Target, a plasmid stabilization protein from Cytophagales (possibly one domain of it): MKIQSHGSFERDLKKLPDAVLDEIEKIYVAIEEAQSLNDLTYSVRKMEGNKKLKAFRLRLGENSDYRIGFYLEGDTVVLSRILNRKDIYKKFPPKK

Starting antibody Fv: VH: QVQLVQSGAEVKKPGSSVKVSCKASGGFISDGIVSWVRQAPGQGLEWMGGIDLLYGTTNYAQKFQGRVTITADESTSTAYMELSSLRSEDTAVYYCARMLKVLPYFNFWGQGTLVTVSS VL: DIQMTQSPSSLSASVGDRVTITCRASQSIDDYLNWYQQKPGKAPKLLIYAAYRLKSGVPSRFSGSGSGTDFTLTISSLQPEDFATYYCQQSYSTPWTFGQGTKVEIK

Folding the sequences together gives this model.
């Protein structure tokens, strides 16, 4: 699958511990190699909300406190937010 | 797990060309940039140019514009840098290095390739 | 193009000394400033990114500061293994540019 990112994702990255940033490279490789979300070894869950925009969250690693909020648009994963567990549920997806 | 492995050292004559390869053992990442950075003996680091792996677009430092060509082959996960019209002052170690666009730093470097230009 | 000017070009210091290296950009680069360490015969190693963020595995005696045009790398207590050349690099806009380097020698 292809990858794109929102500016909000880049801004969130600046606030994260370096160990989390090290995991980002592995997640990028995993997404690029995957043909669908089911190919990922990471825990992925669909978020409720806008049915037209398929929003998901990914747990960065086993027992990680961090989540990536993303959209699936065709074959492209669009990274939107990376936040701790508590904040991802509050802030992603944005309410309309 | 990502390693950048470069081709071996080369000795070249003035006026010839050199093509250095850089293979990514963990594959390329589409949201990444591969750059080439050189270092002449006893000198600093000099960015030569890079290739955006998603769009295939290149950007070159003005000093090398017209002499350098950077390409990538996604099927082999290999980037290439070709420098033409070699001069003795092109004697240097040539590094490939990679960054993600969202993490703009060179965290992964190849081992370097010594290119010696002598008559 | 954004020029990066390091100071000093070289310095000698004793083990335990506090070492300060400065880097100046020819225009504002916000916090898009990285520091690398290079030992002879080796590829550069990332120490600090985003002006002040310490890369994992880098000793805490290294720190970075600054934003805009003026940046500093500090080694709080110099160790024998810190003998190396240090480079700043801007990642604000292409072409990416490096400072000319600062060689740190242990007395």

The site spans a helical face, from F9 to E32, and nearby strand residues including K2, I3, Q4, S5 and T76. Antibody residues are marked VH or VL and numbered sequentially along each chain; unmarked residues belong to the target. Every structure and outcome here is computed, not measured. Each round mutates the parent, the best design so far, and is compared with it.

## Round 1

Q: What do VH R98H and F108K do in CDR-H3?

A: They are predicted to be deleterious. In the parent, VH R98 forms a salt bridge with E25 and VH F108 packs against it. The variant cannot be placed reliably, so the cause is unclear.

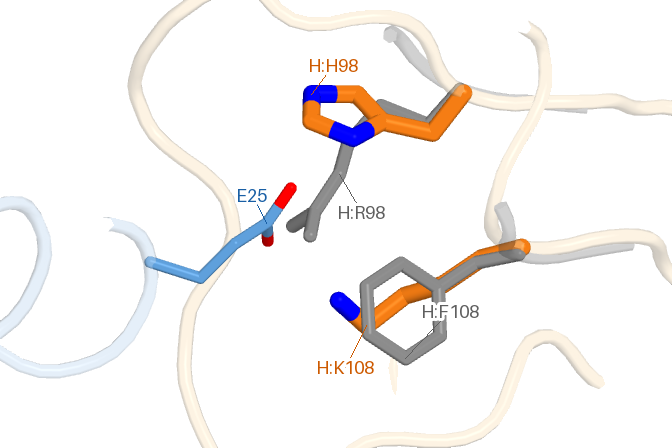
VH R98H and F108K near E25, overlaid on the parent's pose, with old side chains gray, new ones orange and target residues blue. These views use one predicted model apiece and draw its polar contacts as dashes; the text counts only contacts that most of the models share.

## Round 2

Q: How do VH S30H and VL K55Y fare?

A: The pair scores below the parent, again without a trustworthy pose. Bulkier rings replace a serine that hydrogen-bonds to E32 and a lysine that pairs with D18 and D22; either loss could matter.

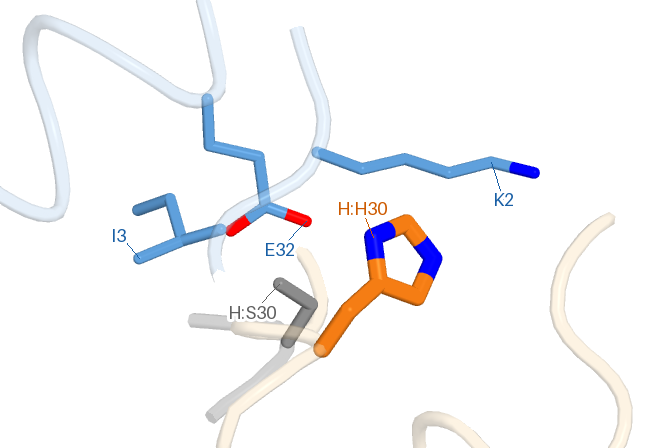
VH S30H with K2, I3 and E32.

## Round 3

Q: What about VH I29V in CDR-H1?

A: It is predicted to be neutral, and the parent stays. Isoleucine packs on Y28 and V29, valine on Y28 and E32, so a slightly smaller hydrophobic group seems adequate.

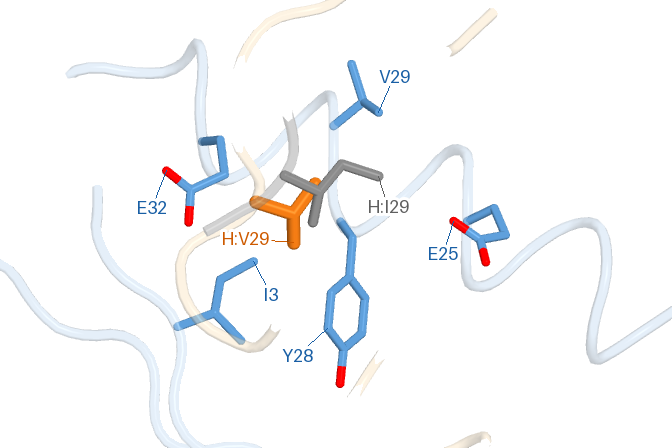
VH I29V with Y28, V29 and E32.

## Round 4

Q: And VH G26N with I29F?

A: Predicted affinity hardly moves, so neither is kept. VH 26 only grazes E33 either way, and the phenylalanine makes no lasting contact. New contacts, including a salt bridge from VH E74 to K2, may offset that and the lost link from VH R98 to E25.

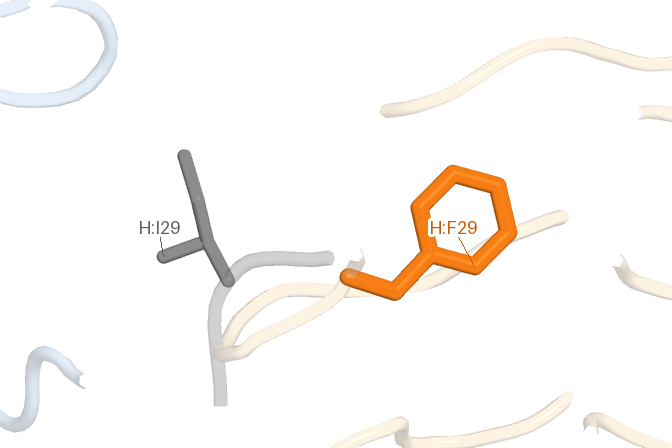
VH I29F, with the parent overlaid on the new pose and no target residue near enough to draw.

## Round 5

Q: What follows from VH F108H and VL K55R?

A: The variant scores level with the parent, which stays. Arginine preserves both salt bridges to D18 and D22, while histidine trades packing on E25 for a hydrogen bond.

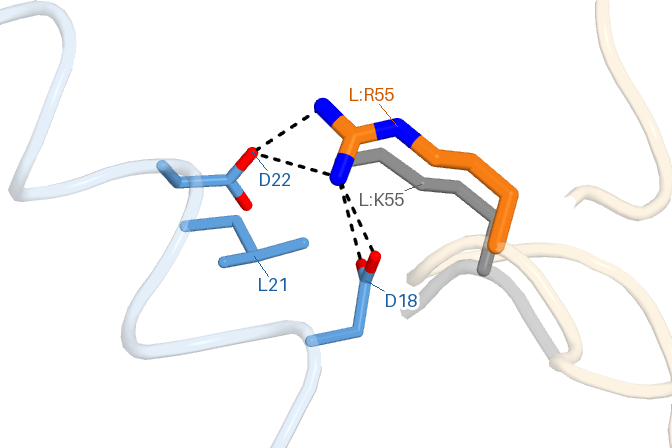
VL K55R with D18, L21 and D22.

## Round 6

Q: How do VH V102P and F108T compare?

A: Predicted affinity increases sharply, making this the new parent. Valine packed only on L13; proline nestles against F9, E10, L13 and Y28. Its compact, rigid ring plausibly suits this largely hydrophobic patch. The threonine lets go of E25, so proline is the likelier contributor, though it is not tested alone.

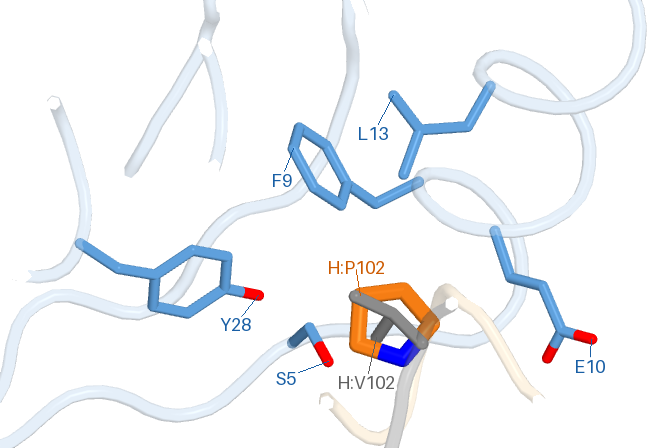
VH V102P with F9, E10, L13 and Y28.

## Round 7

Q: What happens with VH D31N and VL K55H?

A: They score far below the parent. Aspartate hydrogen-bonds to S5 and Y28, whereas asparagine bonds to E32 and the backbone of M1 and I3. Histidine swaps the salt bridges with D18 and D22 for a hydrogen bond to E25. The interface appears to shift, and its new contacts do not compensate.

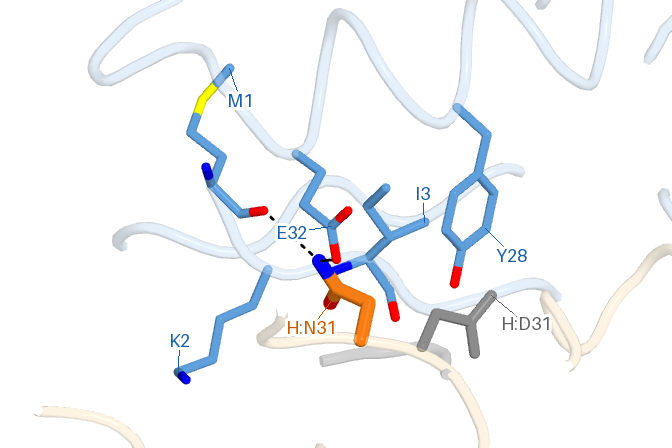
VH D31N with M1, I3, Y28 and E32, the parent overlaid on the new pose.

## Round 8

Q: What does VH I29S do?

A: Predicted affinity decreases. Isoleucine rests on Y28, which serine merely brushes, and neighbouring VH S30 loses a hydrogen bond to E32. A hydrophobic side chain here may help hold the loop in shape.

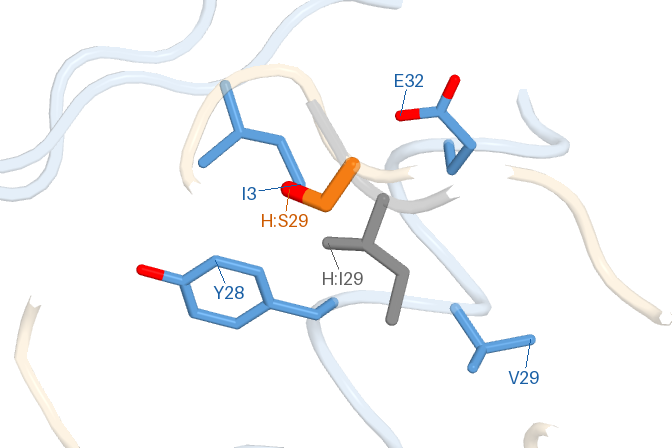
VH I29S with I3, Y28, V29 and E32.

## Round 9

Q: What about VH L103V with VL S56G?

A: The pair is predicted to be strongly deleterious. Leucine packs on L13 and L21, which the shorter valine scarcely reaches. Glycine keeps the backbone hydrogen bond to D18 but lacks serine's hydroxyl for D22. Both mutations remove contacts, so either could be responsible.

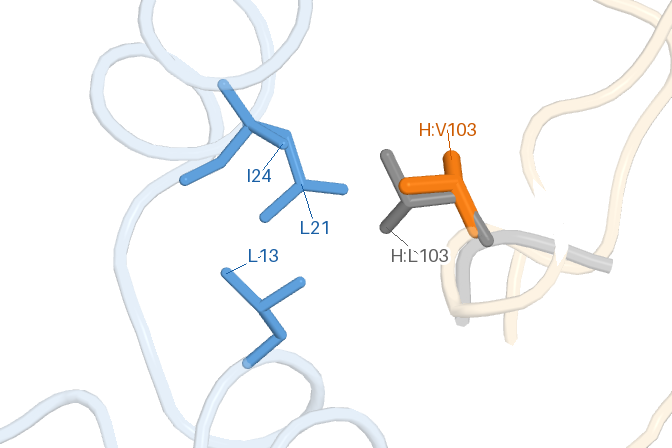
VH L103V with L13, L21 and I24.

## Round 10

Q: How do VH P104K and T108F fare?

A: They score above the parent and are carried forward. Proline hardly met E10; lysine packs against it, and its positive charge may suit that acid, although no salt bridge appears. The restored phenylalanine only skims E25, and the two effects cannot be separated.

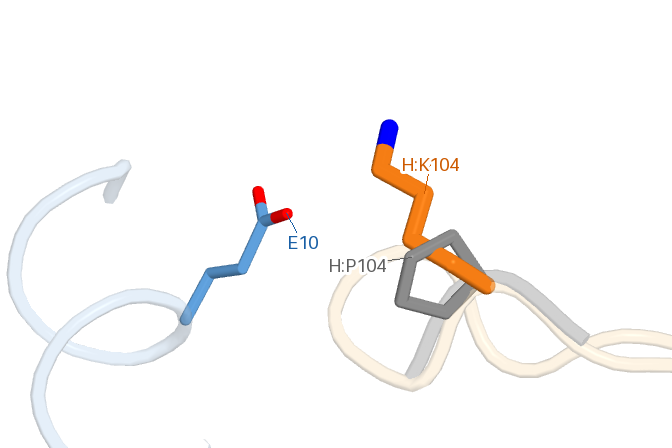
VH P104K with E10.

## Round 11

Q: What comes of VH K104L and VL D31S?

A: Predicted affinity decreases steeply. The mutations remove the lysine lying against E10 and the aspartate paired with K14. Losing charge complementarity is a plausible cause, but no dependable pose confirms it.

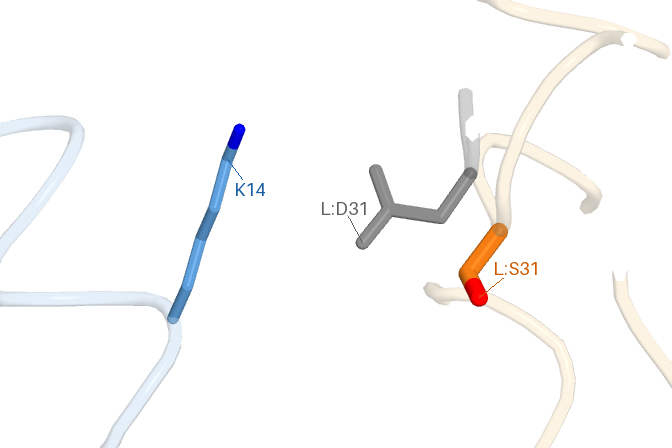
VL D31S with K14.

## Round 12

Q: And VH R98G with VL Y32K?

A: This variant scores far below the parent. Glycine gives up the salt bridge to E25. The tyrosine hydrogen-bonded to E10 and K14, while its replacement sets a positive charge beside K14, probably repelling it. The salt bridge from VL D31 to K14 also disappears.

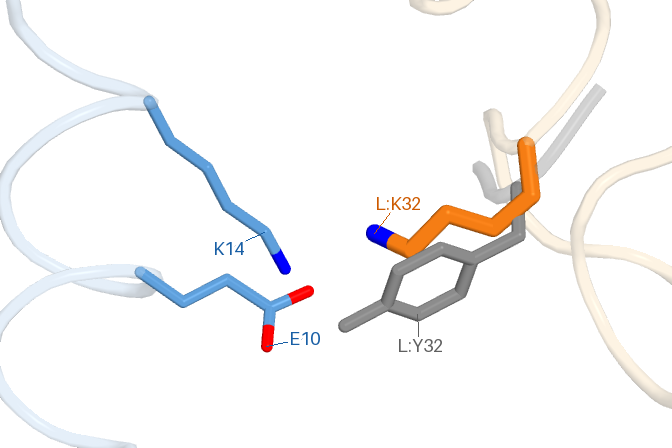
VL Y32K with E10 and K14.

## Round 13

Q: What do VH F28N and S30Y do?

A: They are predicted to be highly deleterious. VH 28 stays marginal to E32. Serine hydrogen-bonded to E32 and the I3 backbone, but tyrosine only packs on K2, and VH D31 loses its hold on Q4 and S5. The ring may be too large for this polar network.

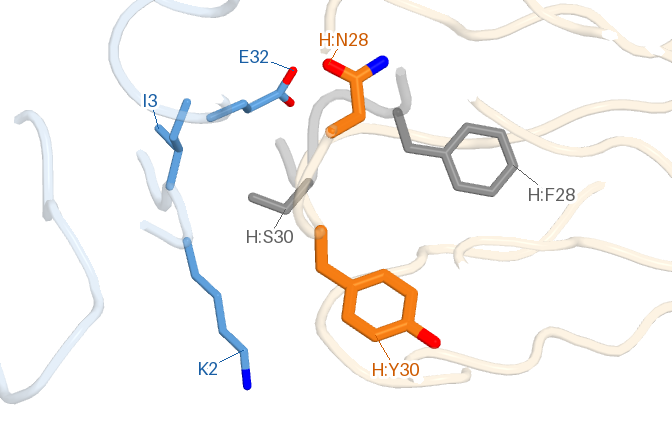
VH F28N and S30Y with K2, I3 and E32.

## Round 14

Q: How do VH Y105F and F108W compare?

A: They are predicted to be neutral and are not kept. VH 105 loses only a faint touch on L21. Tryptophan adds a hydrogen bond to E25, perhaps balanced by the one VL Y32 loses to K14.

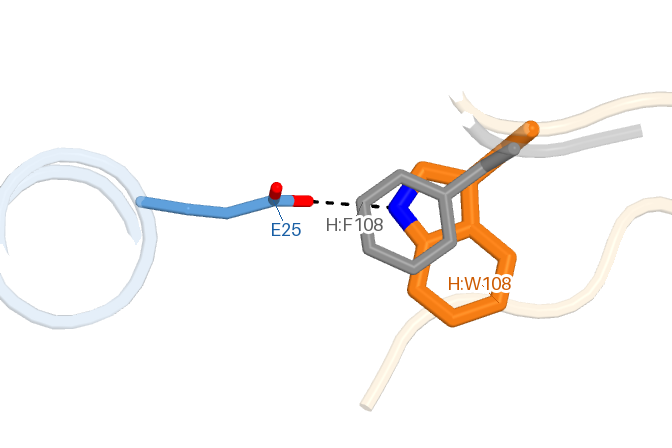
VH F108W with E25.

## Round 15

Q: What about VH R98P with N107K?

A: Predicted affinity is about unchanged, and the parent stays. Proline drops the salt bridge to E25, but lysine, replacing an asparagine that scarcely reached E25, pairs with both D22 and E25. The positive charge can apparently come from another position.

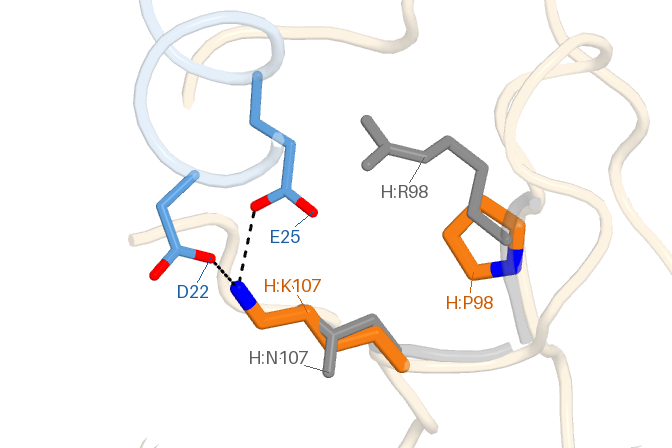
VH R98P and N107K with D22 and E25.

## Round 16

Q: What happens with VH I29P?

A: It scores far below the parent. Isoleucine packs on Y28, V29 and E32, proline on Y28 alone. Since phenylalanine was tolerated in round 4 without steady contact, proline's constraint on the backbone may matter more than the lost packing.

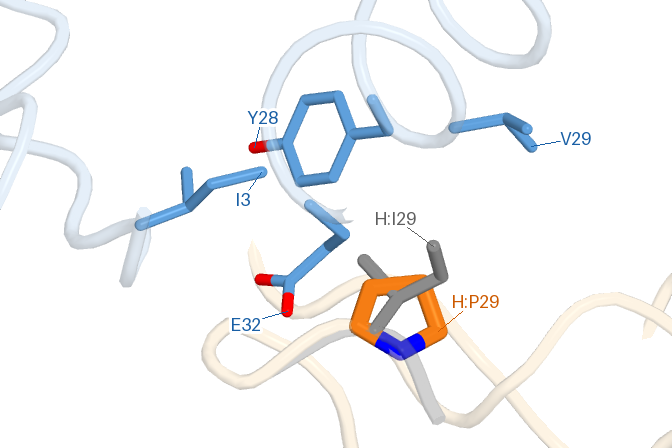
VH I29P with Y28, V29 and E32.

## Round 17

Q: How do VH L103Y and Y105R fare?

A: Predicted affinity decreases greatly. A larger, more polar ring replaces the leucine on L21, and a charge replaces the tyrosine at its edge. Both could disturb this hydrophobic spot, though the pose is too uncertain to tell.

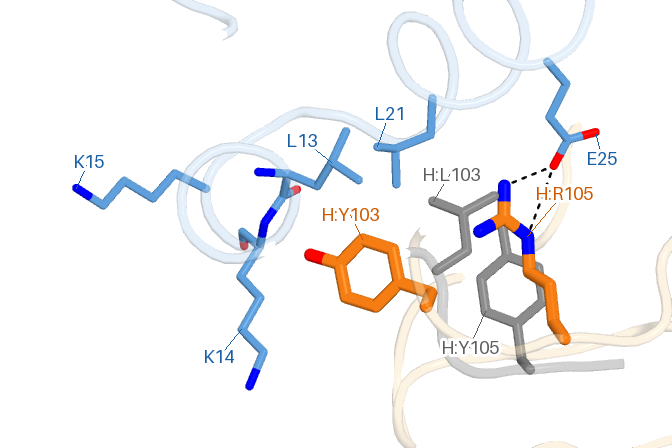
VH L103Y and Y105R with L13, K14, L21 and E25.

## Round 18

Q: What does VH L54F do in CDR-H2?

A: It is predicted to be beneficial and is kept. Leucine packs on K2 and Q4; phenylalanine keeps both and adds I3 and T76. The broad ring seems to cover more of the strand surface.

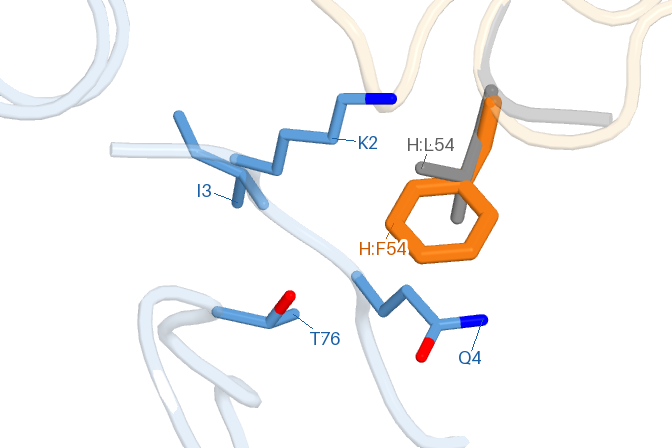
VH L54F with K2, I3, Q4 and T76.

## What the target wants

The best design carries VH L54F, V102P and P104K, with VH F108 restored. It scores far above the start, with a confidently predicted interface.

Final sequence: VH: QVQLVQSGAEVKKPGSSVKVSCKASGGFISDGIVSWVRQAPGQGLEWMGGIDLFYGTTNYAQKFQGRVTITADESTSTAYMELSSLRSEDTAVYYCARMLKPLKYFNFWGQGTLVTVSS VL: DIQMTQSPSSLSASVGDRVTITCRASQSIDDYLNWYQQKPGKAPKLLIYAAYRLKSGVPSRFSGSGSGTDFTLTISSLQPEDFATYYCQQSYSTPWTFGQGTKVEIK

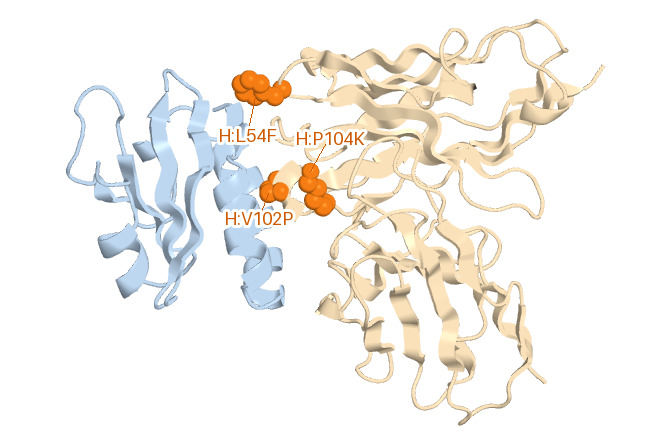
The final complex, target pale blue and binder pale orange, with side chains that differ from the start as orange spheres.

The predictions favor hydrophobic packing from proline at VH 102 on F9 and L13, leucines at VH 100 and 103 on Y28 and L21, and an aromatic ring at VH 54 on the strands. CDR-H1 does best with a hydrophobic VH 29, a small hydrogen-bonding VH S30 and an acidic VH D31.

They also favor complementary charges: lysine or arginine at VL 55 for D18 and D22, a positive residue at VH 98 or 107 for E25, lysine at VH 104 near E10, and aspartate at VL 31 for K14. VL Y32, Y49, R53 and S56 add hydrogen bonds, while VH 108 appears permissive.

Serine or proline at VH 29 is best avoided. So, on the weaker evidence of paired mutations, are rings at VH 30, resizing VH L103, removing the charge at VL 55, and placing a positive charge beside K14.